# Helical recognition of the ECO1 acetyltransferase domain

A tryptophan on a strand, with a second on a helix and a valine-rich loop nearby, marked this site on the N-acetyltransferase domain of *Kluyveromyces lactis* ECO1. A 91-residue minibinder faced it with helices 1 and 4. All structures and outcomes here were computed, not measured.

Target: VMISPKKANEVKAALDLMSIVNEELNAPHDENAFWSEVDKSGKSQGKAFIYVKKNRAVGVITIEYIENTNRGKWMVLDTKAIVPNVVPDVKLGISRIWVCRNQRQHGIATRLLEVARKKSIYGCIVNKWELAWSQPSQSGSILAKSYNAAKHRSGKLLIPCYI

Starting binder: SMSVKEYVDEAFRILQRKGVDDEEARERIRELLEEAAEALEEVIREDGSIEKVGKIAVKLMRDLAGDLKNMKDKDAISHMFDISEAVAAAQ

Predicted structure:
Amino acid sequence: VMISPKKANEVKAALDLMSIVNEELNAPHDENAFWSEVDKSGKSQGKAFIYVKKNRAVGVITIEYIENTNRGKWMVLDTKAIVPNVVPDVKLGISRIWVCRNQRQHGIATRLLEVARKKSIYGCIVNKWELAWSQPSQSGSILAKSYNAAKHRSGKLLIPCYI
Amino acid sequence: SMSVKEYVDEAFRILQRKGVDDEEARERIRELLEEAAEALEEVIREDGSIEKVGKIAVKLMRDLAGDLKNMKDKDAISHMFDISEAVAAAQ
């Protein structure tokens, strides 16, 4: 079952999970705080979704809301080069996506992507092409390739990204 | 009035937001690509030095506009990469 942490005990458990995830991914820990807190204006900067099986968290996605259209780019998947003269209209940025090792190959990562685009903005289903990656890992690149990549005539694959 | 690039960019935004299966979005994208083609033909008349590259871009715009209903999202997006590059080359 998918949950989005709201209650204090859920948020604390999610932050503990993200500490483990960030260590596994060699990622900064302070990026996790953006989804767990509201800013001074009362708005959250993002959202987390956690896939729970038998009272265990087995996958997580953290999403940043992208309100500045200048942050979206098309990126060559293999080289990370930014494609000039094309500006994607992105709404959600994937900060982290993770599935625990023994649960991979069961479609959980795809379910996390689907819930993120469908449930992050009330009343709005975000199109998969408006969902952007941030420098995906090798496993994240495989997922991006299957989820929302498009082929350039050079033979390179391009994905939406945000900076 | 919008520039060639502005028409193309707006068509691309709608494609990313709605996809090709949305009939209203397809019609809007078609209209924007036709406006882009007309705007680029005007530029070609004013600056003949870009005629060869510009006519390629116009053909790409009109080909996509005519075929959207027969395409998947990622194929239409791939076509938009071609259009965007051709417009940049026509500058």
């Amino acid at each position: 079952v998918m949950i989005s942490p709201k209650k204090a005990n859920e948020v604390k458990a999610a932050l503990d999970l993200m500490s483990i995830v960030n260590e596994e991914l060699n990622a900064p820990h302070d990026e996790n705080a953006f989804w767990s807190e509201v800013d001074k204006s009362g708005k959250s900067q993002g959202k987390a979704f956690i896939y729970v099986k038998k009272n265990r968290a087995v996958g997580v996605i953290t999403i940043e809301y992208i309100e500045n259209t200048n942050r979206g780019k098309w990126m060559v998947l293999d080289t990370k080069a930014i494609v000039p003269n094309v500006v994607p209209d992105v709404k959600l940025g994937i900060s982290r996506i993770w599935v625990c090792r023994n649960q991979r190959q069961h479609g959980i990562a795809t379910r996390l992507l689907e819930v993120a685009r469908k449930k992050s903005i009330y009343g709005c289903i975000v199109n998969k092409w408006e969902l952007a990656w941030s420098q995906p890992s090798q496993s994240g690149s495989i997922l991006a390739k299957s989820y929302n990549a498009a082929k350039h005539r050079s033979g390179k694959l391009l994905i939406p990204c945000y900076i | 009035s919008m520039s060639v690039k502005e028409y193309v960019d707006e068509a691309f935004r709608i494609l990313q937001r709605k996809g090709v299966d949305d009939e209203e979005a397809r019609e809007r994208i078609r209209e924007l690509l036709e406006e882009a083609a007309e705007a680029l033909e005007e530029v070609i008349r004013e600056d003949g030095s870009i005629e060869k590259v510009g006519k390629i871009a116009v053909k790409l715009m009109r080909d996509l506009a005519g075929d959207l209903k027969n395409m998947k999202d990622k194929d239409a997006i791939s076509h938009m990469f071609d259009i965007s590059e051709a417009v940049a080359a026509a500058q």

Each trial edited the best design so far, called the template.

## 1. S78G and F81I

On binder helix 4, S78 hydrogen-bonded to the target's K151 backbone, while F81 lay against W74, V86, A150, H152 and L158. The variant's predicted engagement with the target intensified, and it became the template. I81 kept W74, H152 and L158. G78 lost the hydrogen bond, but binder K74 formed a backbone bond to K151. This trial alone could not separate the edits.

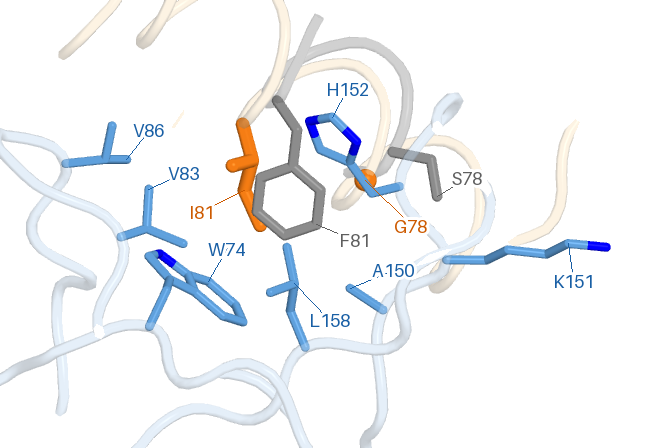
F81I and S78G near target W74, K151 and L158, with old side chains gray, new ones orange and target residues blue. The close-ups each come from a single predicted structure, whose polar contacts are dashed; the text follows the consensus of the predictions, so the two can differ.

## 2. D63S and E85D

Binder D63, on helix 3, had no lasting target contact; E85, on helix 4, touched V83 and hydrogen-bonded to H152. This form was predicted to perform far worse than the template. S63 made no contact either, and D85 only grazed V83 and V86, leaving binder D82 to bond with H152. Aspartate's shorter reach may have mattered, though it was not isolated.

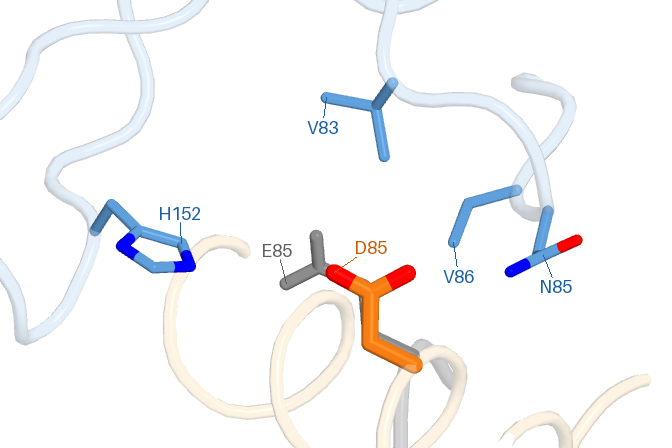
E85D beside target V83, V86 and H152.

## 3. G78S

Binder G78 only brushed target A150, K151 and H152. With serine restored, the binder was predicted to bind more strongly and became the template. The side-chain bond to the K151 backbone returned, and serine may also have steadied the helix better than glycine. Only F81I now differed from the start, implying that it had supplied the first trial's gain.

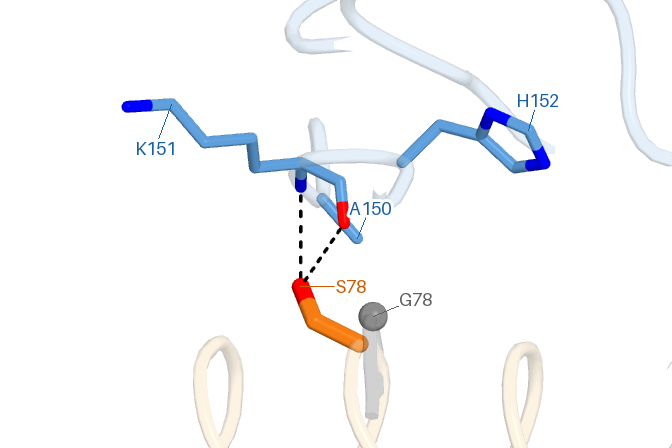
G78S beside target A150, K151 and H152.

## 4. G48P and S84Y

Binder G48 sat in a loop without steady target contact, and S84, on helix 4, rested against V86. Predicted engagement faded sharply, so neither edit was kept. P48 made no steady contact; Y84 reached both N85 and V86, while binder E85 lost V83. Proline could have strained the loop, or tyrosine shifted the interface.

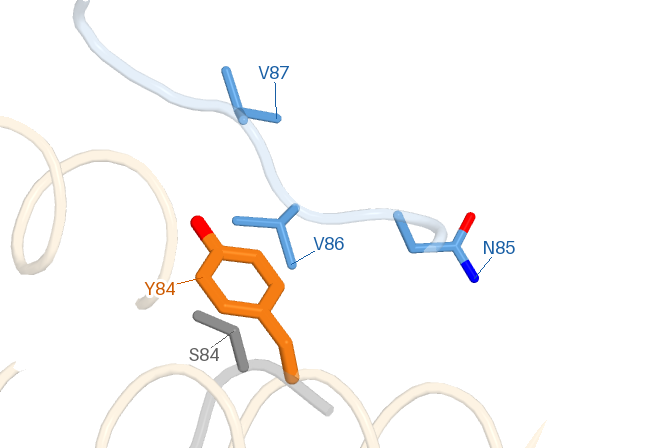
S84Y beside target N85, V86 and V87.

## 5. S84Y

Binder S84, the neighbor of target V86, was next edited alone. This form was predicted to perform far worse than the template. Y84 again touched N85 and V86, but binder Q16 lost D89 and E85 lost V83. Tyrosine was therefore costly in this background even without proline, perhaps because accommodating its ring disturbed other contacts.

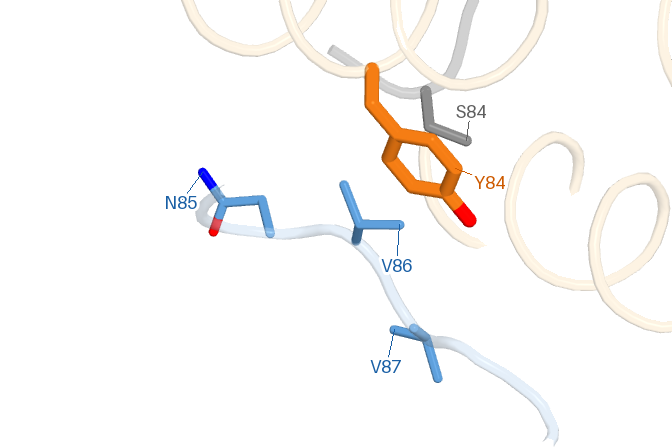
S84Y near the target loop residues N85, V86 and V87.

## 6. S78Q

Binder S78 held its hydrogen bond to the target's K151 backbone. Bearing glutamine, the binder was predicted to bind much less strongly, and no reliable complex emerged. Glutamine can also form hydrogen bonds, but was probably too long for this close approach to the strand.

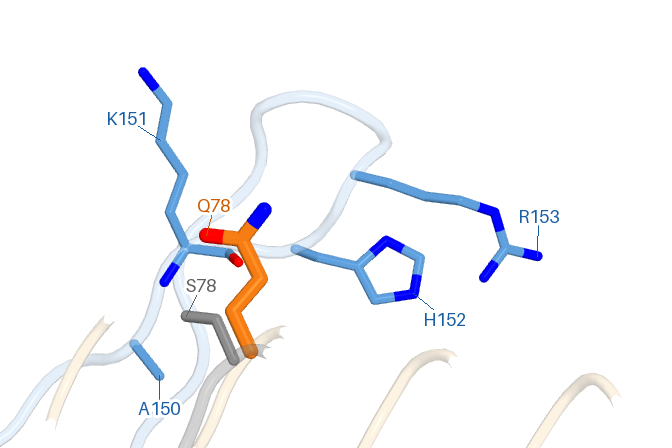
S78Q beside target A150, K151, H152 and R153.

## 7. K52G, I81F and S84Y

Binder K52, on helix 3, had no persistent target contact; I81 touched W74 and L158, and S84 touched V86. Predicted engagement intensified, and all three edits entered the template.

G52 made no steady contact. F81 spanned W74, V83, V86 and L158, and Y84 met N85 and V86. On binder helix 1, K5 gained a hydrogen bond to the N85 backbone and D9 reached V87. Tyrosine had failed beside I81, so the two rings may have complemented each other around the target loop, although a contribution from G52 could not be excluded.

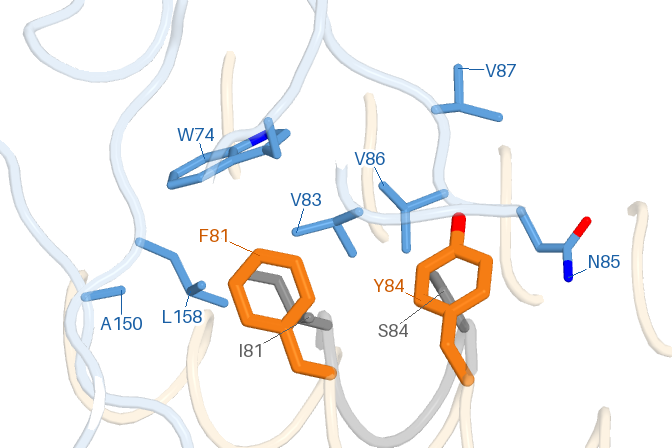
I81F and S84Y near target W74, V83, N85, V86 and L158.

## 8. F12Y, Q16M and S78R

On binder helix 1, F12 lay against W74 and V87, while Q16 hydrogen-bonded to W74 and the backbones of V87 and D89. S78 bonded to K151. This form was predicted to perform far worse than the template and could not be placed with confidence. Methionine lacked the amide for those bonds, tyrosine added a hydroxyl and arginine added bulk; any could have been responsible.

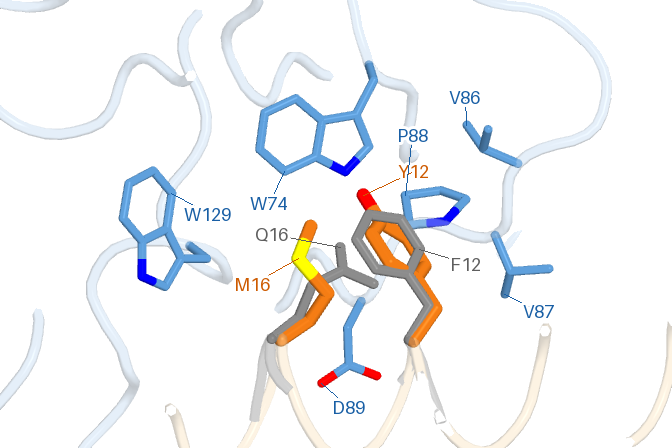
Q16M and F12Y, laid onto the earlier design's pose, near target W74, V87, D89 and W129.

## 9. K74L and S78V

Binder K74, on helix 4, leaned on target W129, and S78 bonded to the K151 backbone. With both substitutions, predicted binding weakened greatly and the docking became uncertain. Valine could not replace serine's hydrogen bond, and leucine may have suited the tryptophan less than flexible lysine did. Neither was tested alone.

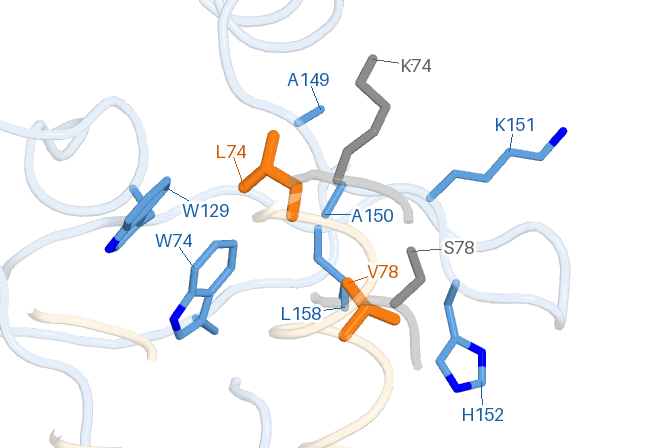
K74L and S78V near target W129, A150 and K151.

## 10. D73V and E85H

On binder helix 4, D73 hydrogen-bonded to W129, while E85 bonded to H152 and formed a salt bridge with R153. Predicted engagement faded steeply, leaving no dependable arrangement. Both edits removed a carboxylate, plausibly loosening polar anchors at opposite ends of the helix's contact face.

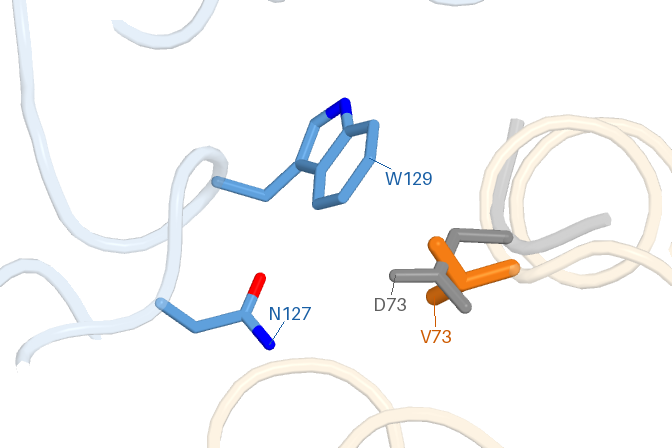
D73V beside target N127 and W129.

## 11. F12V, K18R and I77F

Binder F12 touched W74 and V87, K18 on the same helix skimmed N127, and I77 on helix 4 nestled among W74, W129 and A150. This form was predicted to perform far worse than the template, with its position unresolved. Valine may have left a gap, or phenylalanine crowded the tryptophans; arginine's effect was unknown.

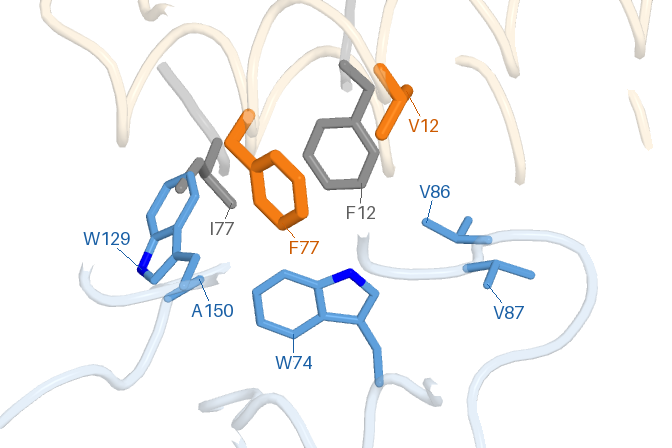
I77F and F12V near target W74, V87, W129 and A150.

## 12. K5R and E85D

Binder K5 touched N85 and bonded to its backbone; E85 engaged H152 and R153. With these substitutions, the binder was predicted to bind much less strongly. Yet R5 retained lysine's contacts, and D85 kept the hydrogen bond and salt bridge. Packing was lost between D85 and H152, F12 and V87, and Y84 and N85, but these shifts did not clearly explain so large a decline.

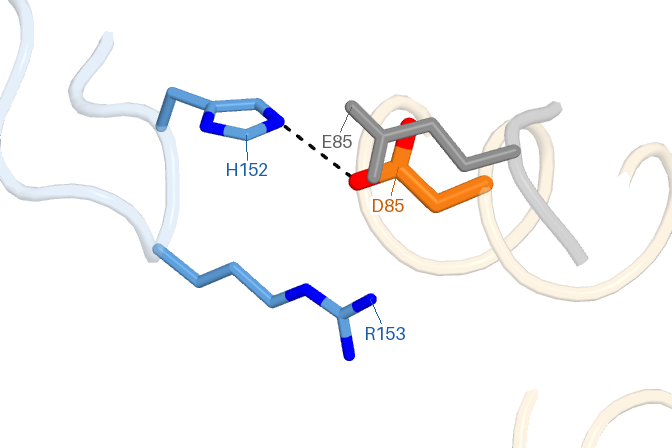
E85D beside target H152 and R153.

## 13. D9S

Binder D9, on helix 1, rested against target V87. The variant's predicted engagement faded greatly. S9 had no steady contact, binder K5 lost N85, and F12 moved from V87 to V86. Aspartate probably helped align the helix with the target loop, so that a small edit affected its neighbors too.

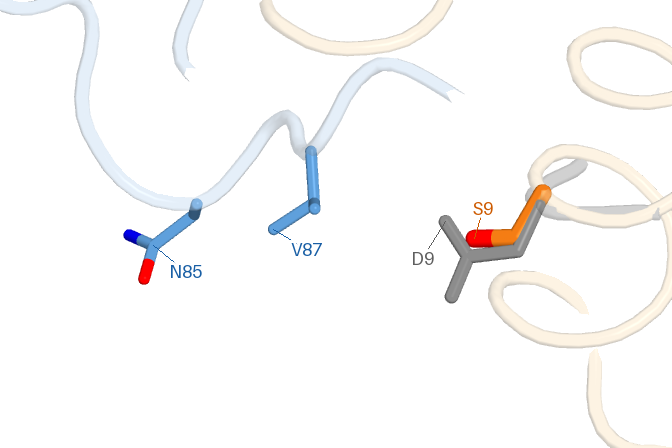
D9S beside target N85 and V87.

## 14. R17F, Y84F and E85A

Binder R17, on helix 1, touched E130 and made a backbone hydrogen bond with N127. Y84 met N85 and V86, and E85 engaged H152 and R153. This form was predicted to perform far worse than the template, and no trustworthy complex was found. Losing two charges that complemented the target, along with a hydroxyl, offered several possible causes.

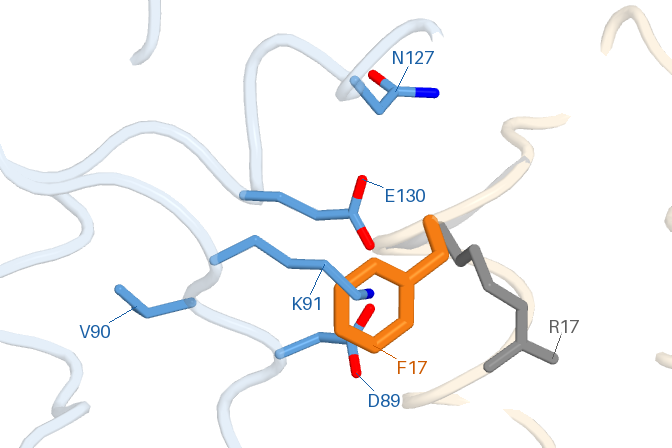
R17F, laid onto the earlier design's pose, near target D89, N127 and E130.

## 15. R13H, K74Q and E85I

Binder R13, on helix 1, touched V87; K74 lay on W129, and E85 paired with H152 and R153. With these edits, predicted binding was much weaker and the placement uncertain. Isoleucine could not form glutamate's polar bonds, though the shorter side chains at 13 and 74 might also have contributed.

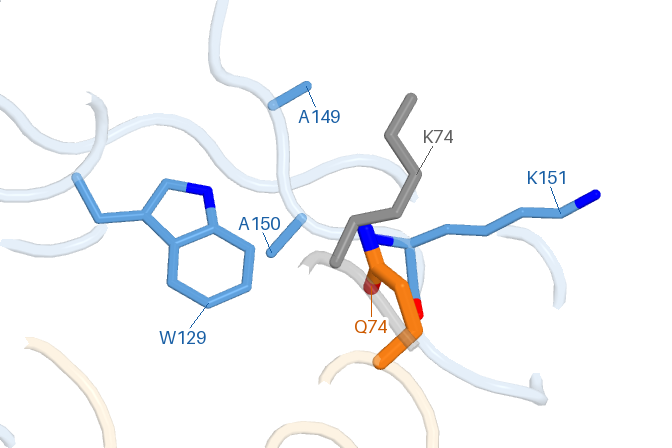
K74Q near target W129, A150 and K151.

## What the target favored

The design from trial 7 was best overall, predicted to bind far better than the start through a confidently modelled interface. It differed only by K52G and S84Y.

Final binder: SMSVKEYVDEAFRILQRKGVDDEEARERIRELLEEAAEALEEVIREDGSIEGVGKIAVKLMRDLAGDLKNMKDKDAISHMFDIYEAVAAAQ

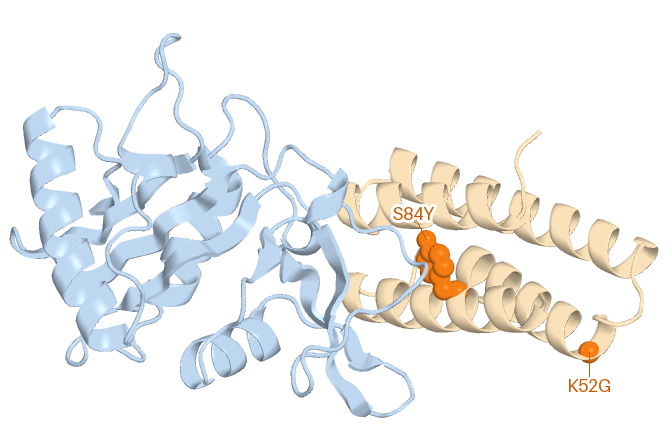
The final complex, with the target pale blue, the binder pale orange and side chains differing from the start as orange spheres.

The predictions favored a hydrophobic center of binder F12, I77 and F81 around target W74, with D73 and K74 against W129. Around it they favored polar side chains of suitable length: Q16 bonding to W74 and the loop backbone, small S78 at the K151 backbone, and E85 reaching H152 and R153. Binder D9 appeared to support the contacts of K5 and F12 with the target loop.

Positions 81 and 84 seemed to depend on context: isoleucine at 81 was preferred alongside S84, whereas Y84 helped only as part of a set with F81 and G52. The predictions argued against glycine or glutamine at 78, serine at 9, and Y84 beside I81. Every variant replacing E85 also fared far worse, although each carried other edits.